Design review of a minibinder against a phage integrase SAM-like domain-containing protein

The target is a phage integrase SAM-like domain-containing protein from Lysinibacillus, possibly a single domain of it.

Target sequence: MTLHDYLDFWMKEYVDLKLEPNTYYNYESTIRNHIAPHLGKYKVKSLTPHVTQQFINLKTREGYARQSLSIIIGILSKALNHAVYPYKYIKENPIHYVELMKDKKRKPTREELKIQPKDI

Starting binder: GLSEQEKYEKGEDLFMEVLNLYNEKGAPYNDPRADDQADYFFDAFIDFLKDPDKFEEFEEEAEEFLEVLQ

All structures and the effects of all sequence changes are computed predictions, not measurements.

In round 1, the E64L variant is predicted to leave the binder about as able to bind the target as before. Glutamate and leucine at this helix 3 position both only graze target Arg110, so little changes at the interface. The starting design remains the current lead.

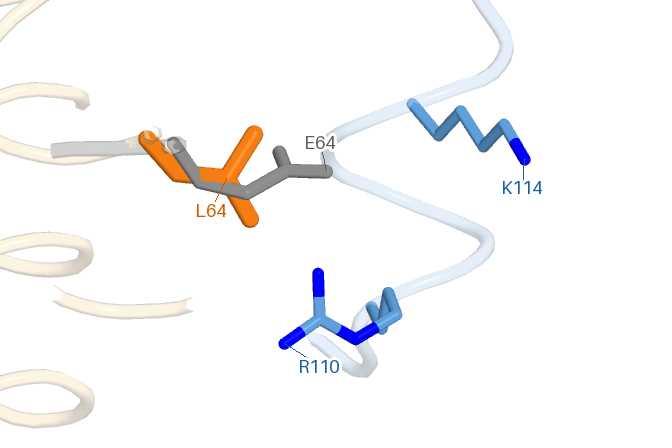
E64L beside target Arg110 and Lys114, with the old side chain gray, the new one orange and target residues blue. The close-ups each come from a single predicted structure, whose polar contacts are dashed; the text goes by what most predictions agree on, which may be fewer bonds.

In round 2, the predicted outcome of L49M/E61K for engagement of the target is a loss. In the lead, binder Leu49 on helix 2 lightly touches target Ile73, Ser77, Ile95 and His96, while Glu61 on helix 3 forms a salt bridge with target Arg110. A lysine could repel that arginine, but the variant cannot be placed reliably, so the cause is uncertain.

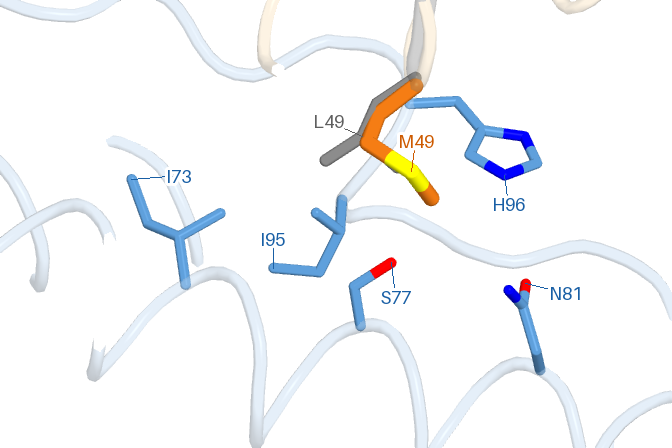
L49M laid onto the earlier pose, near target Ile73, Ser77, Ile95 and His96.

When Q37L/Y40D is modelled in round 3, the complex is essentially unaffected, and the lead stands. On binder helix 2, Tyr40 lies against target Lys107, Pro108, Thr109 and Leu113 and hydrogen-bonds to the Pro108 backbone, while binder Gln37 brushes Leu113. Neither replacement holds a steady contact. The contacts do not explain why this costs so little.

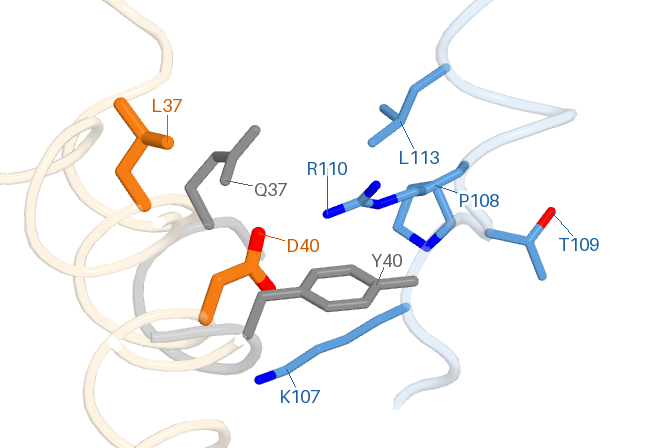
Q37L/Y40D with target Lys107, Pro108, Thr109, Arg110 and Leu113.

Per the model, E12D/Q37I/K50Q in round 4 probably leaves recognition of the target intact, and it is not adopted. On binder helix 1, the shorter Asp12 keeps a hydrogen bond to target Asn81 but loses the one to Ser77. Binder Gln50 trades a salt bridge with target Glu99 for packing against Leu100, and binder Ile37 merely skims target Arg110. The gains and losses may cancel.

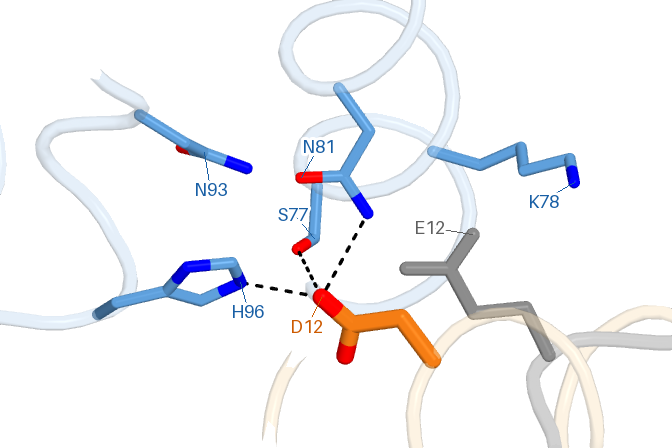
E12D near target Ser77, Lys78 and Asn81.

Round 5 changes the binder by L49K/E64M, and the expected outcome for binding is a decline. No reliable pose emerges. Since position 64 tolerates leucine in round 1, suspicion falls on binder Lys49, which would bring a charge near target Ile73 and Ile95, though it is not tested alone.

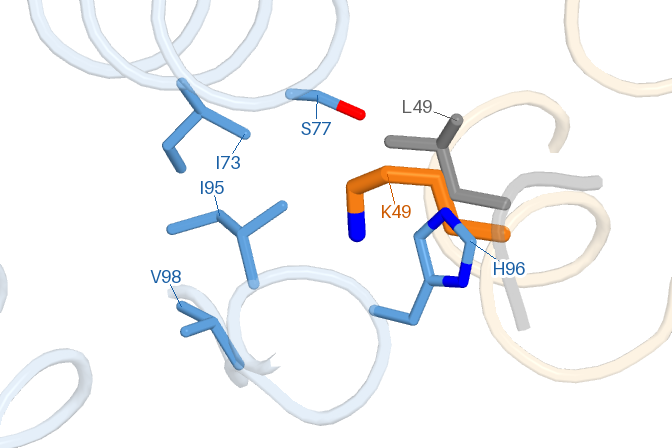
L49K with target Ile73, Ser77, Ile95, His96 and Val98.

For E9R/L49V/E61D in round 6, predicted affinity is down, and the binder's placement is again uncertain. Binder Glu9 has no steady contact to lose. Valine at 49 and aspartate at 61 keep the original chemistry with less reach, so they might fall short of target Ile73 and Arg110, respectively.

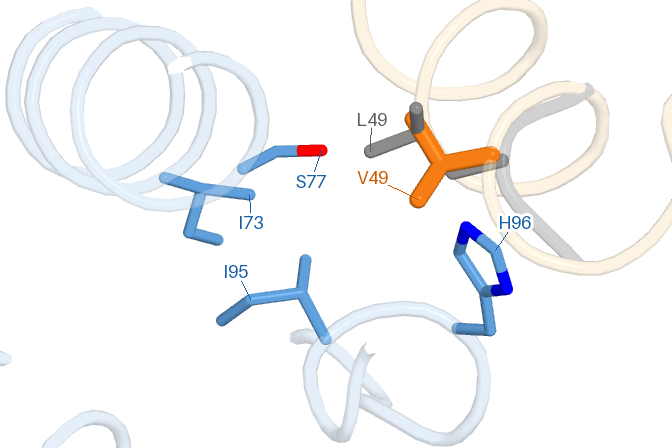
L49V laid onto the earlier pose, beside target Ile73, Ser77, Ile95 and His96.

The Y8F/F45Q/L49F variant of round 7 is predicted to leave the binder less able to bind, and it yields no trustworthy pose. In the lead, binder Tyr8 rests on target His96 and binder Phe45 covers target Gly74. The lost hydroxyl, the polar glutamine or the added bulk at 49 could each be responsible. The starting design is still the current lead.

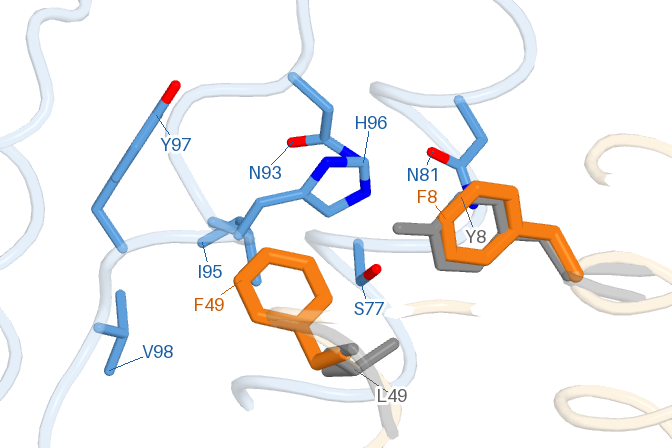
Y8F and L49F laid onto the earlier pose, near target Ser77, Asn81, Ile95 and His96.

In round 8, the computed outcome of E12F for engagement of the target is an improvement. Binder Glu12 hydrogen-bonds to target Ser77 and Asn81, whereas the phenylalanine lies against target Gly74 and Lys78. A glycine leaves room on a helix surface and a lysine offers a long nonpolar stem, which probably suits a flat ring. The pose shifts: binder Leu19 meets target Gln67 and binder Asp39 meets target Arg66 and Lys105, while binder Tyr22 and Tyr40 lose hydrogen bonds. E12F is carried forward.

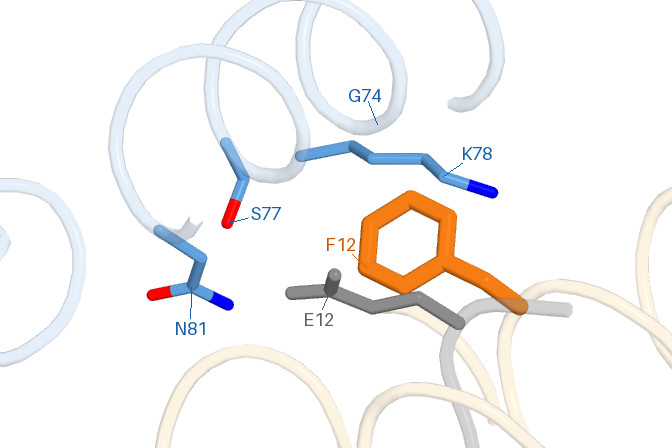
E12F with target Gly74, Ser77, Lys78 and Asn81.

When F42Y/L49Q is modelled in round 9, the complex is destabilized and has no dependable pose. In the current lead, binder Phe42 sits against target Arg66, Gln67 and Ser70, and binder Leu49 now packs against target Ile73 and Ser77. Both substitutions add polarity to this face of helix 2, which may be costly to bury.

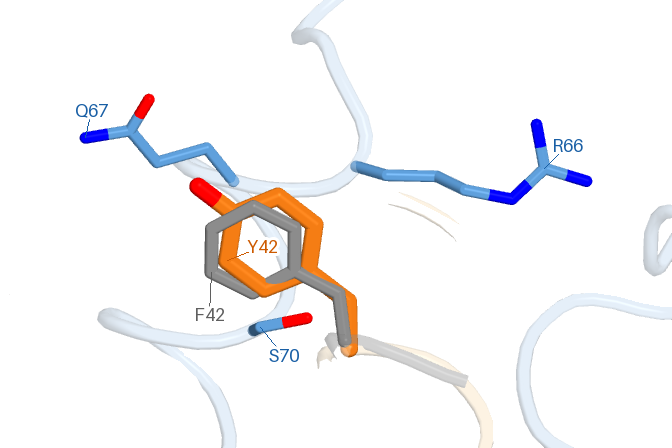
F42Y laid onto the earlier pose, beside target Arg66, Gln67 and Ser70.

Per the model, E64L/V68F in round 10 probably enhances recognition of the target, and both substitutions join the lead. Binder Glu64, by now paired with target Lys107, gives way to a leucine against target Arg110 and Leu113. Binder Phe68 just reaches Leu113, where valine has no steady contact, and binder Arg33 and Gln37 also engage that residue. A nonpolar patch seems to be forming around it. E64L alone is neutral in round 1, so the difference may lie in Phe68, the shifted pose or both.

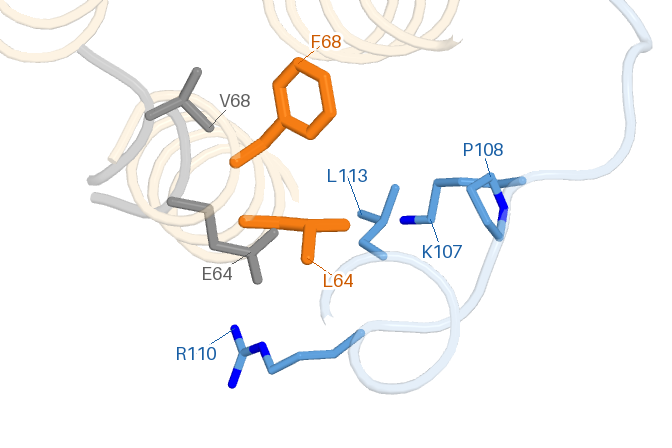
E64L/V68F with target Lys107, Pro108, Arg110 and Leu113.

Round 11 changes the binder by F45L/I46W, and the predicted outcome for binding is a decline. Binder Leu45 gives up the ring's contact with target Gly74 and only grazes Ser70. Binder Ile46 fits against target Ser70, Ile73 and Leu100; tryptophan keeps Leu100, reaches Leu69 and Met101 and hydrogen-bonds to Ser70, but leaves Ile73, as does binder Leu49. Uncovering target Ile73 and Gly74 may outweigh the new contacts.

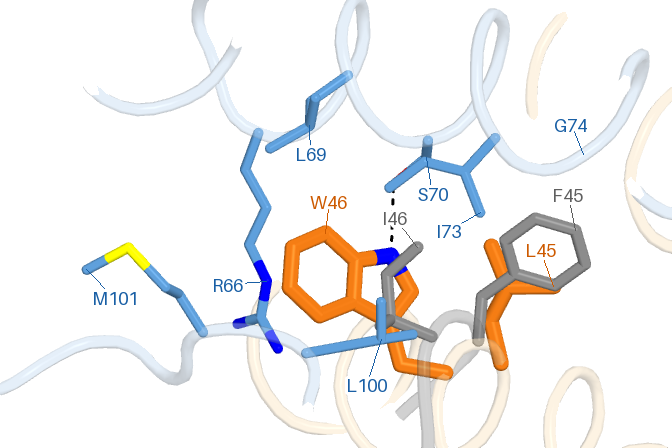
F45L/I46W among target Leu69, Ser70, Ile73, Gly74, Leu100 and Met101.

For A27E/Y29S/R33I in round 12, predicted affinity is up, and the variant becomes the current lead. Binder loop positions 27 and 29 make no steady contact before or after. On helix 2, Arg33 hydrogen-bonds to the backbone of target Leu113, whereas isoleucine nestles against target Pro108, Glu112 and Leu113. That packing is a plausible source of the gain, although the loop substitutions could act indirectly.

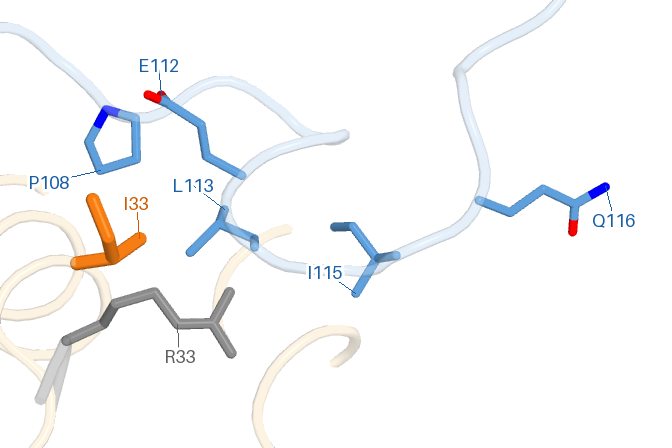
R33I near target Pro108, Glu112 and Leu113.

The Y40Q/F68W variant of round 13 is expected to leave the binder far less able to bind. In the lead, binder Tyr40 hydrogen-bonds to the backbone of target Lys105 and Lys107 and lies along Arg106 to Pro108, while binder Phe68 rests on target Leu113. Neither replacement keeps a steady contact, the pose moves, and binder Ile33 leaves target Pro108. Either substitution could be loosening the hold on this stretch.

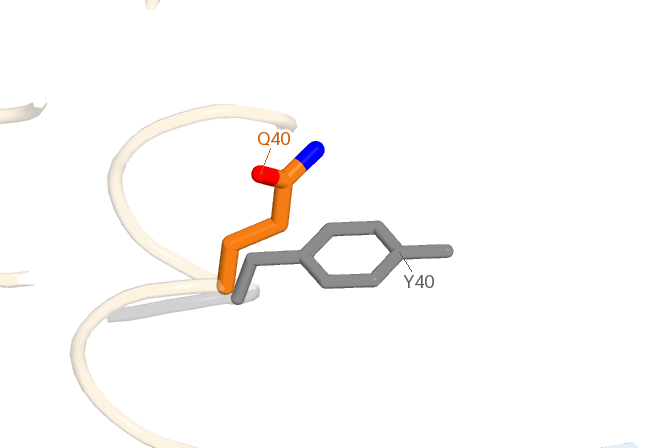
Y40Q with the old binder laid onto the new pose and no target residue close enough to draw.

In round 14, the predicted outcome of I33M/F42P/D43Q for engagement of the target is a large loss, with no credible pose. Proline removes the ring that meets target Arg66, Gln67 and Ser70 and probably distorts binder helix 2. Glutamine cannot replace the salt bridge from binder Asp43 to target Arg66, and methionine may fit less well beside target Pro108. Their shares cannot be separated.

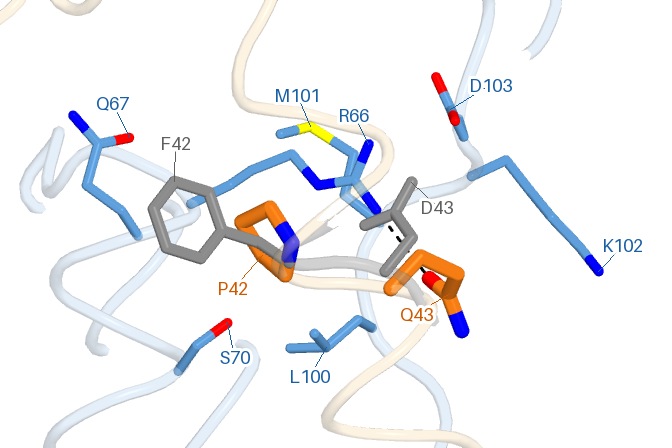
F42P and D43Q near target Arg66, Gln67, Ser70 and Leu100.

When F55Y is modelled in round 15, the complex is strongly destabilized. Neither residue at this helix 3 position steadily touches the target, so direct contacts offer no explanation. Elsewhere, binder Ile33 and Gln37 both come away from target Leu113. The added hydroxyl may disturb how the binder's own helices fit together.

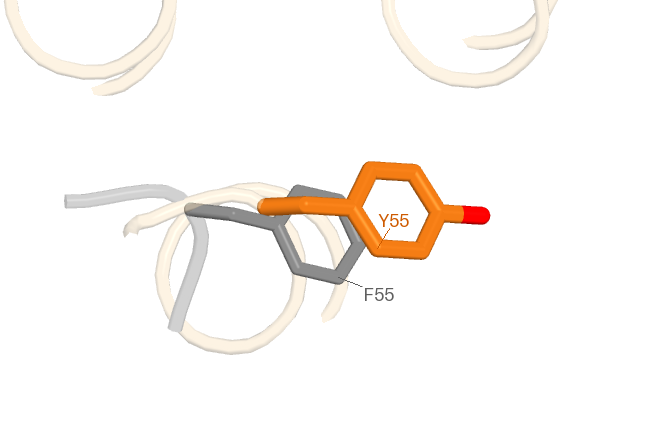
F55Y, with no target residue close enough to draw.

Per the model, Y40Q/E67R in round 16 probably impairs recognition of the target severely. Binder Gln40 loses the tyrosine's hold on the target loop and only brushes Arg110. On helix 3, binder Glu67 pairs with target Arg110 and touches Ile115, while arginine, carrying the opposite charge, finds no steady partner. Binder Ile33 also loses its packing, which suggests that the whole region loosens.

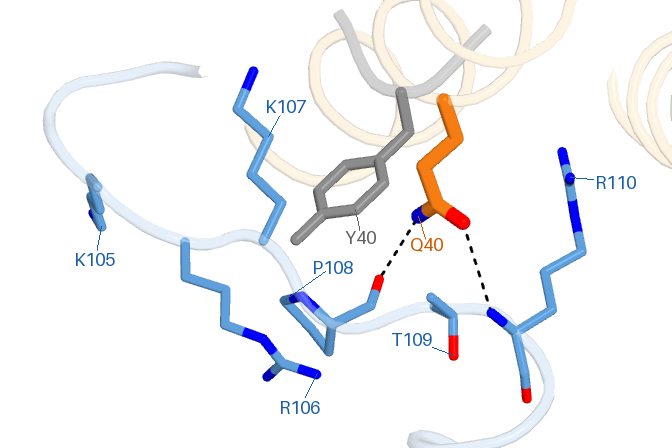
Y40Q beside target residues Lys105 through Arg110.

Round 17 changes the binder by P28L/Q37L/E59L, and the computed outcome for binding is an improvement. Binder Leu37 gives up glutamine's hydrogen bond to target Lys107 but stays against Leu113, a natural nonpolar partner. Binder positions 28 and 59 remain without steady contacts. On helix 1, Glu9 gains a salt bridge with target Lys78 and a hydrogen bond to His82, and binder Tyr8 moves its hydrogen bonding from target Ser77 and Lys78 to His96. No single substitution can be credited, and all three are kept.

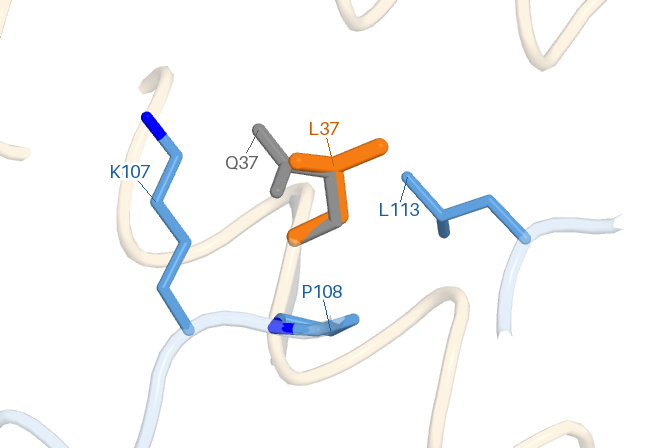
Q37L with target Lys107, Pro108 and Leu113.

For L64E in round 18, predicted affinity is down. Restoring the binder's original glutamate recovers a salt bridge with target Lys107 but gives up packing against Arg110 and Leu113. This isolates the value of binder Leu64 in the current lead. Given round 1, that value probably depends on a pose and neighbours that bring it against the target.

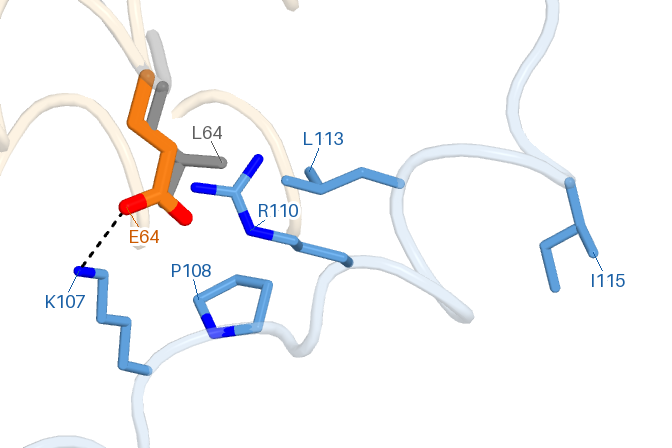
L64E near target Lys107, Arg110 and Leu113.

The Y40E variant of round 19 is predicted to leave the binder far less able to bind. Glutamate still touches target Lys107 but loses the tyrosine's backbone hydrogen bonds, and binder Ile33 and Phe68 part from target Pro108 and Leu113, respectively. A negative charge is apparently no substitute for the ring and hydroxyl, even beside a basic loop. Since Y40D is tolerated alongside Q37L in round 3, this dependence seems to arise only in the later interface.

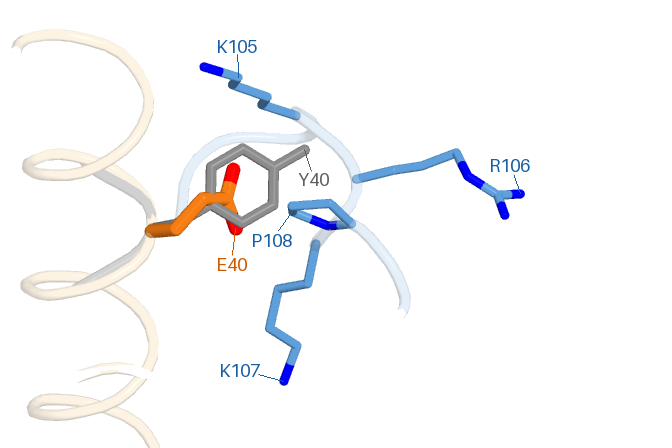
Y40E with the old binder laid onto the new pose, beside target Lys105, Arg106, Lys107 and Pro108.

The best design overall is the round 17 lead, which is predicted to bind far better than the start. It carries E12F/A27E/P28L/Y29S/R33I/Q37L/E59L/E64L/V68F.

Final binder: GLSEQEKYEKGFDLFMEVLNLYNEKGELSNDPIADDLADYFFDAFIDFLKDPDKFEEFLEEAELFLEFLQ

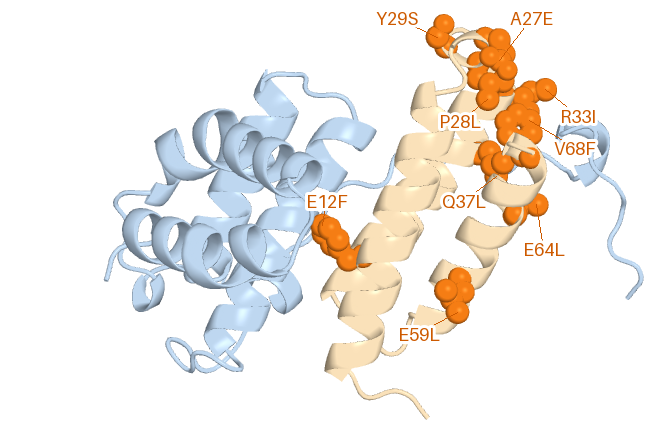
The final complex, with the target pale blue, the binder pale orange and side chains that differ from the start as orange spheres.

The predictions favor a binder that covers two parts of this target with nonpolar side chains. Along the target helix from Arg66 to His82, they favor an aromatic ring at binder position 12, set among target Tyr27, Gly74, Ile75 and Lys78. Binder Phe15, Leu19, Phe42, Phe45, Ile46 and Leu49 complete that face. Along the target stretch from Lys105 to Leu113, they favor binder Tyr40 for bonding to the loop backbone, Ile33 against target Pro108, and binder Leu37, Leu64 and Phe68 around target Leu113. Of these, only positions 12, 40 and 64 are supported by single substitutions.

Around that packing, the favored design meets the target's basic residues with acidic ones: binder Glu9, Asp36, Asp43, Asp47, Glu61 and Glu67 pair with target Lys78, Lys105, Arg66, Lys102, Lys107 and Arg110, respectively. Binder Lys50 likewise pairs with target Glu99.

In this pose, the predictions argue against glutamate at binder positions 12, 40 and 64, and against tyrosine in place of Phe55, although it lies off the interface. With less certainty, because the substitutions come in groups, they disfavor proline within helix 2, reversed charges at 61 or 67, tryptophan at 46 or 68, and replacing Phe42 or Phe45. Leu49 is best left in place too, since every variant that changes it is predicted to bind less well.